# Changing a minibinder against an Rrf2 family regulator

A single tyrosine stands out in a binding site made largely of aliphatic side chains, threonines and positively charged residues. It belongs to the target, an Rrf2 family transcriptional regulator from unclassified Candidatus Omnitrophota, and the binder is a helical protein of 82 residues. Every structure and outcome described here is computed, not measured.

Target sequence: MRLINKNIYYAVRSLVYIAQKQDEMTSVAELVSKLKMRRAFLRRILQVLSKRGILKSLKGKGGGFLLNTQPSKLRIIDVIRIFRGKIDIMNCLLEKDVCPHPDECVLMAKMKDIERKLYRTLKTTTIATLLKSRPRRQ

Starting binder: HFSEKELKLIRFYFLLSKLLDGNEGKTEETAEEIQRENEELFPGDEEAKRFVEEMLSADPEEFKALFINFEMYVEIDVFGDD

Predicted complex (target, then binder):
């Protein structure tokens, strides 16, 4: 398991796109087409975000999704928590459970320092932060 | 307790986390080490190389966006079509 798994990846990419559209409805079909994402996973991700109150959904023809919160208030850590629950940064990066080990004090101190700094970064990075940056992936 | 690949990942993220210390974290020595570790983790990946180069020159707000976009890039690159 990585810090940004597939669920979080689809969620973040979709939220950035929807935020760029501002008050225009965004359909699942539009997101699949524009972001080249797998439809089944994307639909499930958007439903979770809607249930959590991040998106507002409208059924029927001409329906889709809108943001139900400001991009500047939507932190990356909030999205990660939705799909991972508790965030243990080193467990995510290493894809295993990391236990404290007294014989590795220097390494454990480095890992705690990484966790503190990365956690702070995730708390202060929002969807609005990503809107100001151009996507690197095509 | 940790594999060689895991130790390289820990070191890489330790170096990246130094960039969050502002100017004190952005030494030429740290920059060279980050670029070396990135090439070892993602050999021949020019996009990963560009992400790291941009992160090294970014201000703190730009770094946040670049870091998240880098994490999303490596998620896709590592998994490929799996």
């Amino acid at each position: 398991m990585r810090l940004i798994n597939k669920n979080i990846y689809y969620a973040v990419r979709s939220l950035v796109y929807i935020a760029q559209k501002q008050d225009e409805m965004t359909s699942v079909a539009e997101l699949v087409s524009k972001l080249k994402m797998r439809r089944a996973f994307l639909r499930r991700i958007l439903q979770v975000l809607s249930k959590r109150g991040i998106l507002k959904s409208l059924k029927g023809k001409g329906g889709g999704f809108l943001l139900n919160t400001q991009p500047s208030k939507l932190r990356i850590i909030d999205v990660i928590r939705i799909f991972r629950g508790k965030i243990d940064i080193m467990n995510c990066l290493l894809e295993k459970d990391v236990c404290p080990h007294p014989d590795e004090c220097v390494l454990m101190a480095k890992m705690k320092d990484i966790e503190r700094k990365l956690y702070r970064t995730l708390k202060t990075t929002t969807i609005a932060t990503l809107l100001k940056s151009r996507p690197r992936r095509q | 307790h940790f594999s060689e690949k895991e130790l390289k990942l820990i070191r890489f993220y330790f170096l990246l986390s130094k960039l969050l210390d502002g100017n004190e974290g952005k030494t030429e020595e740290t920059a060279e080490e980050i670029q070396r570790e990135n090439e070892e983790l993602f050999p021949g990946d020019e996009e990963a190389k560009r992400f790291v180069e941009e992160m090294l020159s970014a201000d703190p707000e730009e770094f946040k966006a670049l870091f998240i976009n880098f994490e999303m890039y490596v998620e896709i690159d590592v998994f490929g079509d799996d």

The binder's first helix lies against the target between Leu93 and Lys117. Its fourth helix meets the tyrosine, target Tyr9, along with target Ile4 and the stretch from Leu118 to Leu130. Each step changes the running best, initially the starting binder, and is compared with it.

## Step 1: valine in place of Ile68

Binder Ile68, in the fourth helix, rests against target Ile4 and Leu130. With valine, predicted affinity falls sharply, and the change is dropped. The variant has no reliable pose. Valine is one carbon smaller, so it may loosen the packing in these particular surroundings.

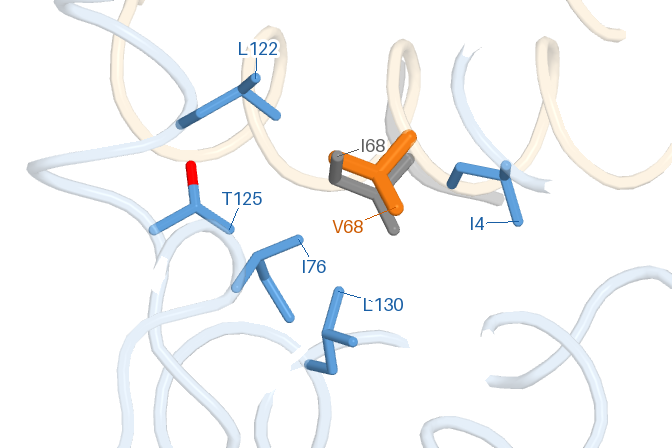
Valine (orange) in place of Ile68 (gray), overlaid on the earlier pose, with target Ile4, Ile76, Thr125 and Leu130 in blue. These views use one predicted model apiece and draw its polar contacts as dashes; the discussion ignores those that don't recur across predictions.

## Step 2: leucine in place of Ile10 and of Phe79

In the binder's first helix, Ile10 touches target Leu94, Leu107 and Met111; in its fourth, Phe79 touches target Lys6. The pair is expected to reduce affinity greatly and is discarded. No dependable complex emerges. Both positions stay hydrophobic, which suggests a problem of shape at one or both.

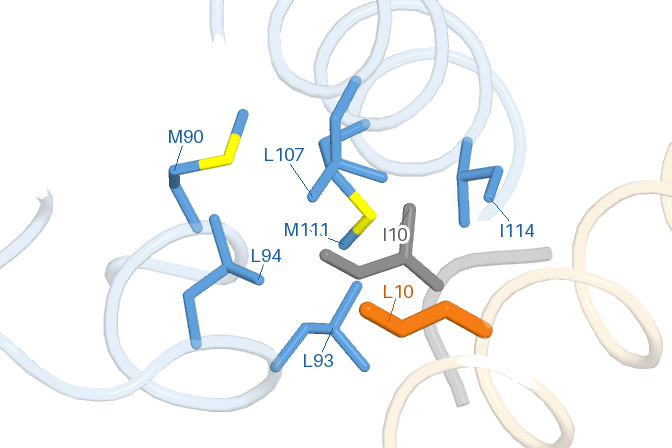
Leucine in place of Ile10, with target Leu93, Leu94, Leu107 and Met111.

## Step 3: proline in place of Ala65, phenylalanine in place of Tyr73

Both positions lie in the fourth helix, where Ala65 sits against target Thr129 and Leu130 and Tyr73 grazes target Arg137. Predicted affinity drops steeply, so neither change is kept. The binder's placement is uncertain. Proline, which lacks a backbone amide hydrogen, may disturb the helix, although the loss of the tyrosine hydroxyl could also matter.

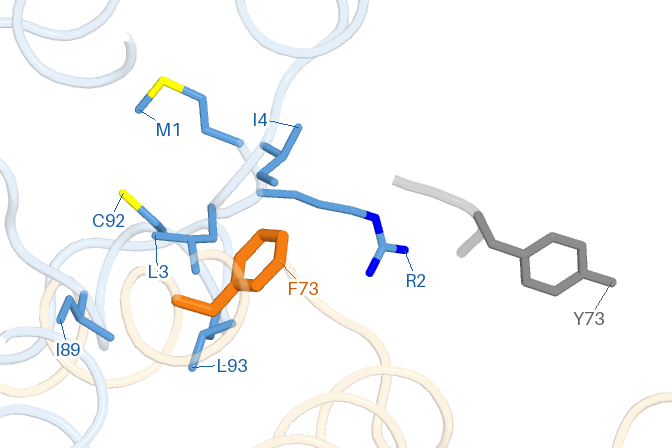
Phenylalanine in place of Tyr73, overlaid on the earlier pose, with target Met1 to Ile4, Ile89 and Leu93.

## Step 4: tryptophan in place of Ile10, asparagine in place of Ala65

Binder Ile10 meets the target's Leu94, Leu107 and Met111, while binder Ala65 meets its Thr129 and Leu130. The result is a large loss of predicted affinity, and the running best stands. The new contacts cannot be trusted, but both replacements are larger and either might crowd the interface.

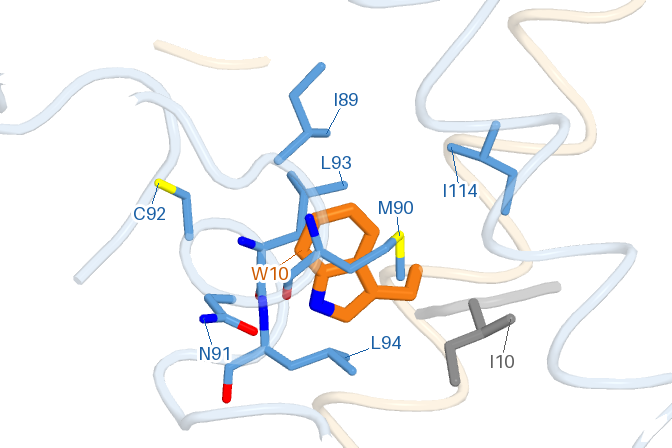
Tryptophan in place of Ile10, overlaid on the earlier pose, with target Ile89 to Leu94 and Ile114.

## Step 5: glutamine in place of Lys64, leucine in place of Met72

In the fourth helix, Lys64 hydrogen-bonds to target Thr124 and leans on Thr125, while binder Met72 reaches target Ile4, Tyr9, Val12 and Arg13. Predicted affinity falls far, and the pair is set aside. No firm pose results. Disturbing the lysine's hydrogen bond is a possible cause, but this step cannot separate the two changes.

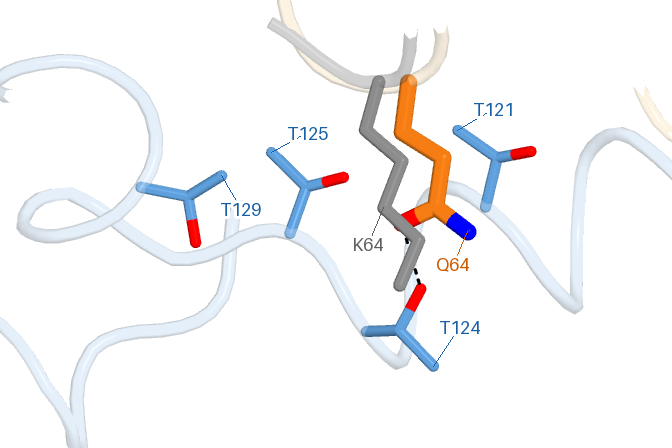
Glutamine in place of Lys64, with target Thr121, Thr124, Thr125 and Thr129.

## Step 6: histidine in place of Lys64

Here Lys64, the partner of target Thr124 and Thr125, changes alone. Histidine is expected to reduce affinity severely and is not retained. Its position is unresolved, though a short, rigid ring probably cannot reproduce the reach of lysine.

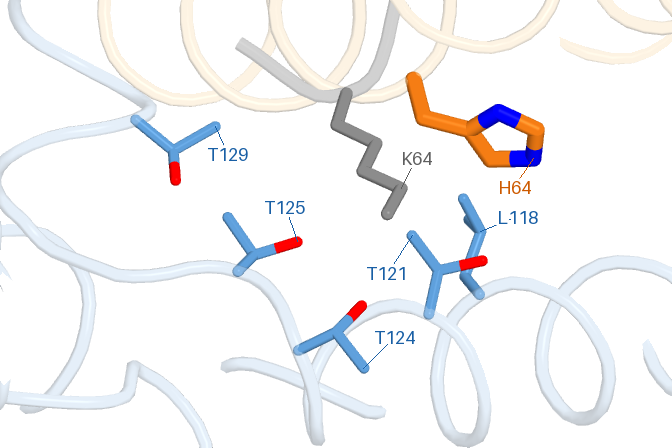
Histidine in place of Lys64, with target Leu118, Thr121, Thr124 and Thr125.

## Step 7: leucine in place of Glu54

Glu54, in the binder's third helix, forms a salt bridge with target Arg136. Predicted affinity falls, though less steeply than in the preceding steps, and glutamate stays. The modelled arrangement is unreliable, but leucine cannot pair with a charge, which may account for the loss.

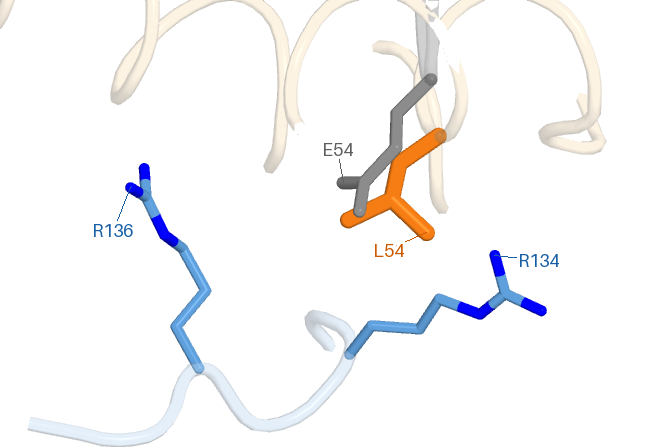
Leucine in place of Glu54, with target Arg134 and Arg136.

## Step 8: asparagine in place of Phe2, tryptophan in place of Asp21

Phe2, in the binder's opening loop, nestles among target Leu94, Lys96, Val98, Glu104, Leu107 and Met111. Asp21, in its first helix, pairs with target Lys117. Together the changes cut predicted affinity heavily and are rejected. The variant finds no convincing pose. It gives up both an aromatic contact and a salt bridge, and either loss could be responsible.

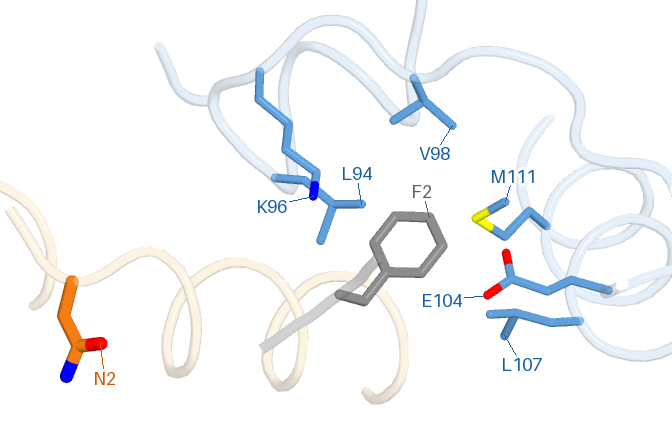
Asparagine in place of Phe2, overlaid on the earlier pose, with target Leu94, Lys96, Val98 and Leu107.

## Step 9: glycine in place of Ser17, glutamine in place of Met72

Binder Ser17, in the first helix, touches target Lys117, and binder Met72 covers the patch around target Tyr9 and Val12. Predicted affinity plunges, leaving the running best as it is. The complex is too uncertain to inspect. Glycine may weaken the helix, or the polar glutamine may suit the largely nonpolar patch poorly.

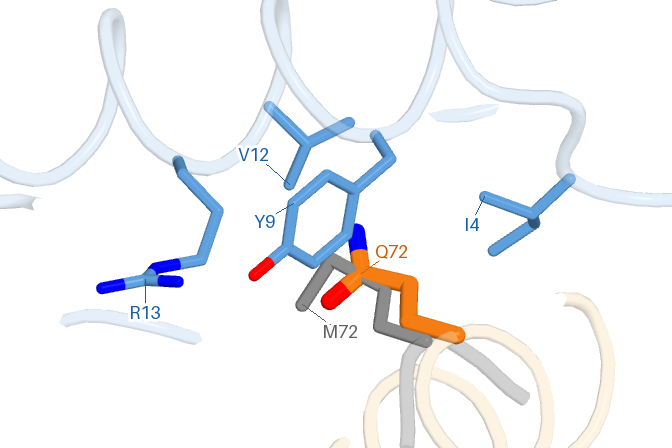
Glutamine in place of Met72, overlaid on the earlier pose, with target Ile4, Tyr9, Val12 and Arg13.

## Step 10: aspartate in place of Phe51

Phe51, in the third helix, only brushes target Arg136. Aspartate brings a large fall in predicted affinity and is dropped. There is no trustworthy pose, and so slight a contact does not explain the result. The ring may instead support the binder's own fold.

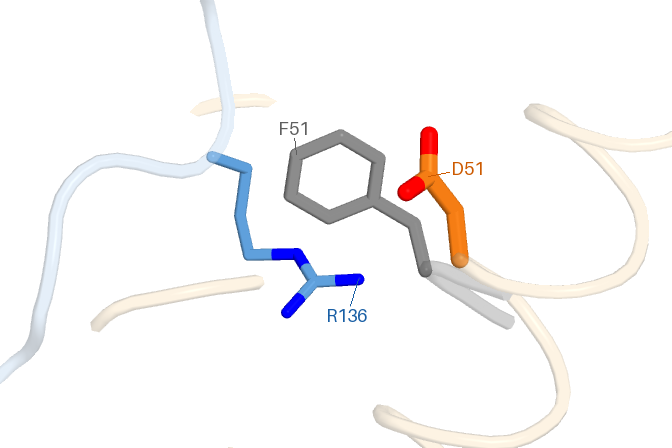
Aspartate in place of Phe51, overlaid on the earlier pose, with target Arg136.

## Step 11: glutamate in place of Lys64

This change reverses the charge of the side chain that hydrogen-bonds to target Thr124. It is expected to reduce affinity greatly, so lysine remains. Again the pose is unsettled. Since histidine also fares badly, the position may need lysine's combination of length, positive charge and hydrogen-bond donation.

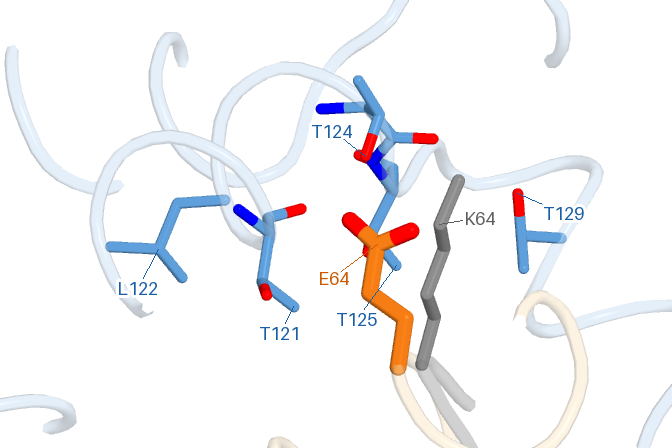
Glutamate in place of Lys64, overlaid on the earlier pose, with target Thr121, Thr124, Thr125 and Thr129.

## Step 12: phenylalanine in place of Leu9

Leu9, in the first helix, makes only glancing contact with target Leu93 and Leu94. Predicted affinity is much lower with phenylalanine, which is discarded. The binder cannot be placed with confidence. The old contacts explain little, although the ring may be too bulky here.

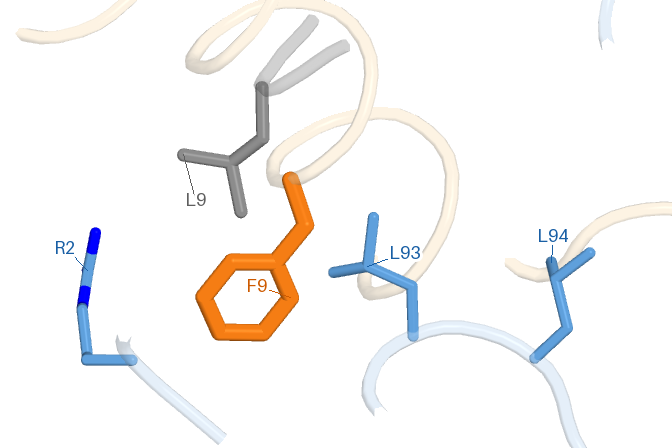
Phenylalanine in place of Leu9, with target Arg2, Leu93 and Leu94.

## Step 13: glutamine in place of Glu75

Glu75, in the fourth helix, lies just within reach of target Arg2, Ile4 and Asn5. Predicted affinity rises, and the variant becomes the running best. Gln75 settles against target Ile4, while binder Val78 loses its contact with target Arg2. A neutral amide is probably easier to bury beside isoleucine than a carboxylate, and it can donate hydrogen bonds as well as accept them.

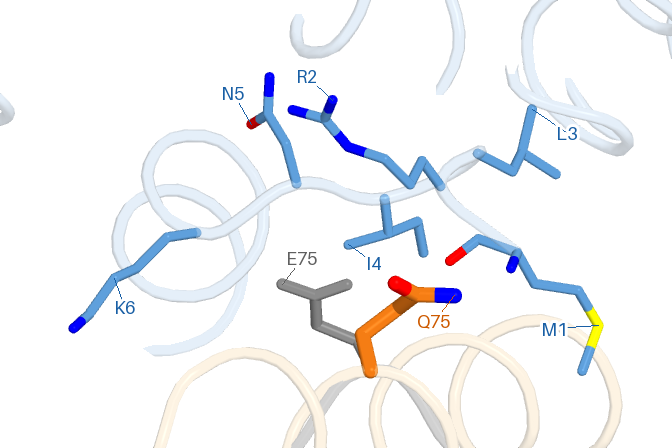
Glutamine in place of Glu75, with target Met1 to Lys6.

## Step 14: glutamine in place of Leu9, leucine in place of Met72

In the running best, binder Leu9 touches target Met1 and Leu94, and binder Met72 touches target Ile4, Tyr9 and Val12. The pair is expected to enhance affinity, and both changes are carried forward.

Gln9 keeps the contact with target Met1, and Leu72 keeps those with target Ile4 and Tyr9. Binder Glu6 and Ile10 now meet target Met1, and binder Tyr13 hydrogen-bonds to the backbone of target Leu3. Meanwhile, binder Phe2 leaves target Val98 and Met111, and Glu6 leaves target Leu94. The gain may come from a closer hold on the target's amino terminus, though neither change can be credited alone. Leu72 also appears in step 5, so its accompanying changes evidently matter.

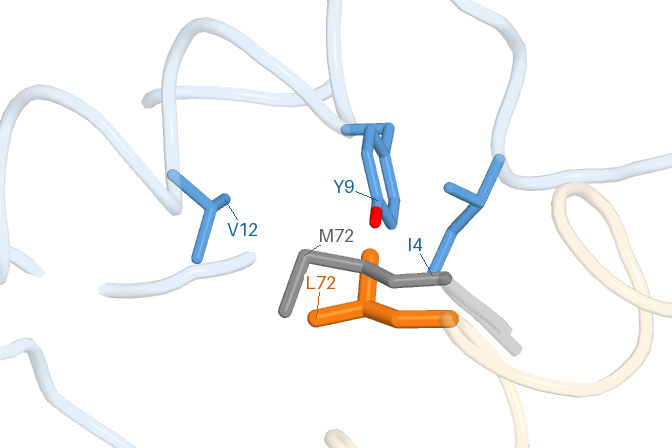
Leucine in place of Met72, with target Ile4, Tyr9 and Val12.

## Step 15: valine in place of Ile68, methionine in place of Glu71

In the fourth helix, Ile68 now rests on target Thr125 and Leu130, and Glu71 on target Ile4. Predicted affinity rises, giving a new running best.

Val68 keeps the isoleucine's contacts and adds target Ile76, while Met71 covers target Leu3 and Ile4. Binder Tyr13 exchanges target Leu93 for Ile89 and gains a hydrogen bond to the backbone of target Met1; binder Leu72 loses target Ile4. Valine alone lowers predicted affinity sharply in step 1. Methionine, a helical turn away, may supply compensating nonpolar surface, or the changes already kept may have altered the fit.

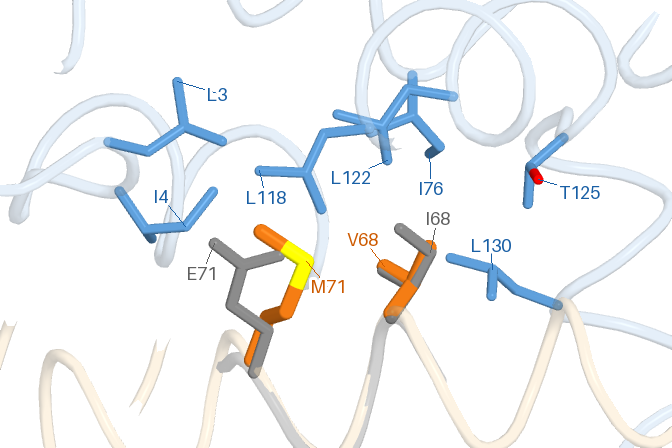
Valine in place of Ile68 and methionine in place of Glu71, with target Leu3, Ile4, Ile76, Thr125 and Leu130.

## Step 16: aspartate in place of Glu61, serine in place of Asp81

Glu61, in the fourth helix, skims target Thr129, and Asp81, in the binder's closing loop, scarcely reaches target Arg2 and Lys6. Predicted affinity is essentially unchanged, and the pair is not adopted. Asp61 remains marginal, Ser81 has no lasting target contact, and binder Lys64 slips off target Thr125. Both changed positions are probably too peripheral to matter much.

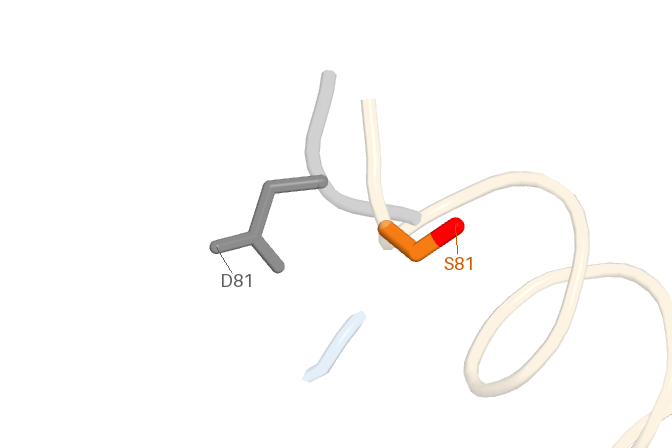
Serine in place of Asp81, with the old binder overlaid on the new pose and no target residue near enough to draw.

## The resulting design

The best design comes from step 15. It carries Gln9, Val68, Met71, Leu72 and Gln75, its interface is confidently modelled, and its predicted affinity is far above that of the start.

Final binder: HFSEKELKQIRFYFLLSKLLDGNEGKTEETAEEIQRENEELFPGDEEAKRFVEEMLSADPEEFKALFVNFMLYVQIDVFGDD

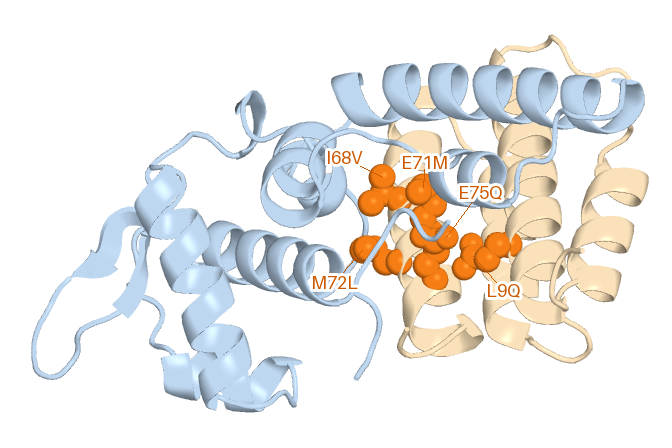
The final complex, with the target pale blue, the binder pale orange and the side chains that differ from the start as orange spheres.

## What this target wants from a binder

The predictions favor a binder that holds the target's amino terminus with neutral hydrogen-bonding groups and nonpolar packing. Binder Tyr13 bonds to the backbone of target Met1 and Leu3, and binder Gln75 to that of target Leu3 and Ile4, with binder Met71 alongside. Glutamine in place of Glu75 is the only gain isolated in a single change.

Hydrophobic side chains carry much of the remaining interface. The binder's aromatic Phe2 meets target Leu93, Val98 and Leu107, while its Phe14 meets target Met111 and Ile114. Compact binder Ala65 and Val68 sit against target Leu130, and binder Leu72 and Ile76 cover target Tyr9. Around these, the models favor lysine at binder position 64, beside target Thr124, and retain acidic binder Glu6, Asp21 and Asp82 opposite target Lys96, Lys117 and Arg2, respectively.

In the binder, the predictions argue against replacing Lys64, and against aspartate at position 51, leucine at 54 or phenylalanine at 9. Changes at 2, 10 and 65, and proline or glycine within helices, also look unfavorable, though these are tested only in pairs. All of those losses arise in the starting design, and Val68 shows that a change disfavored in one setting can belong to an improvement in another.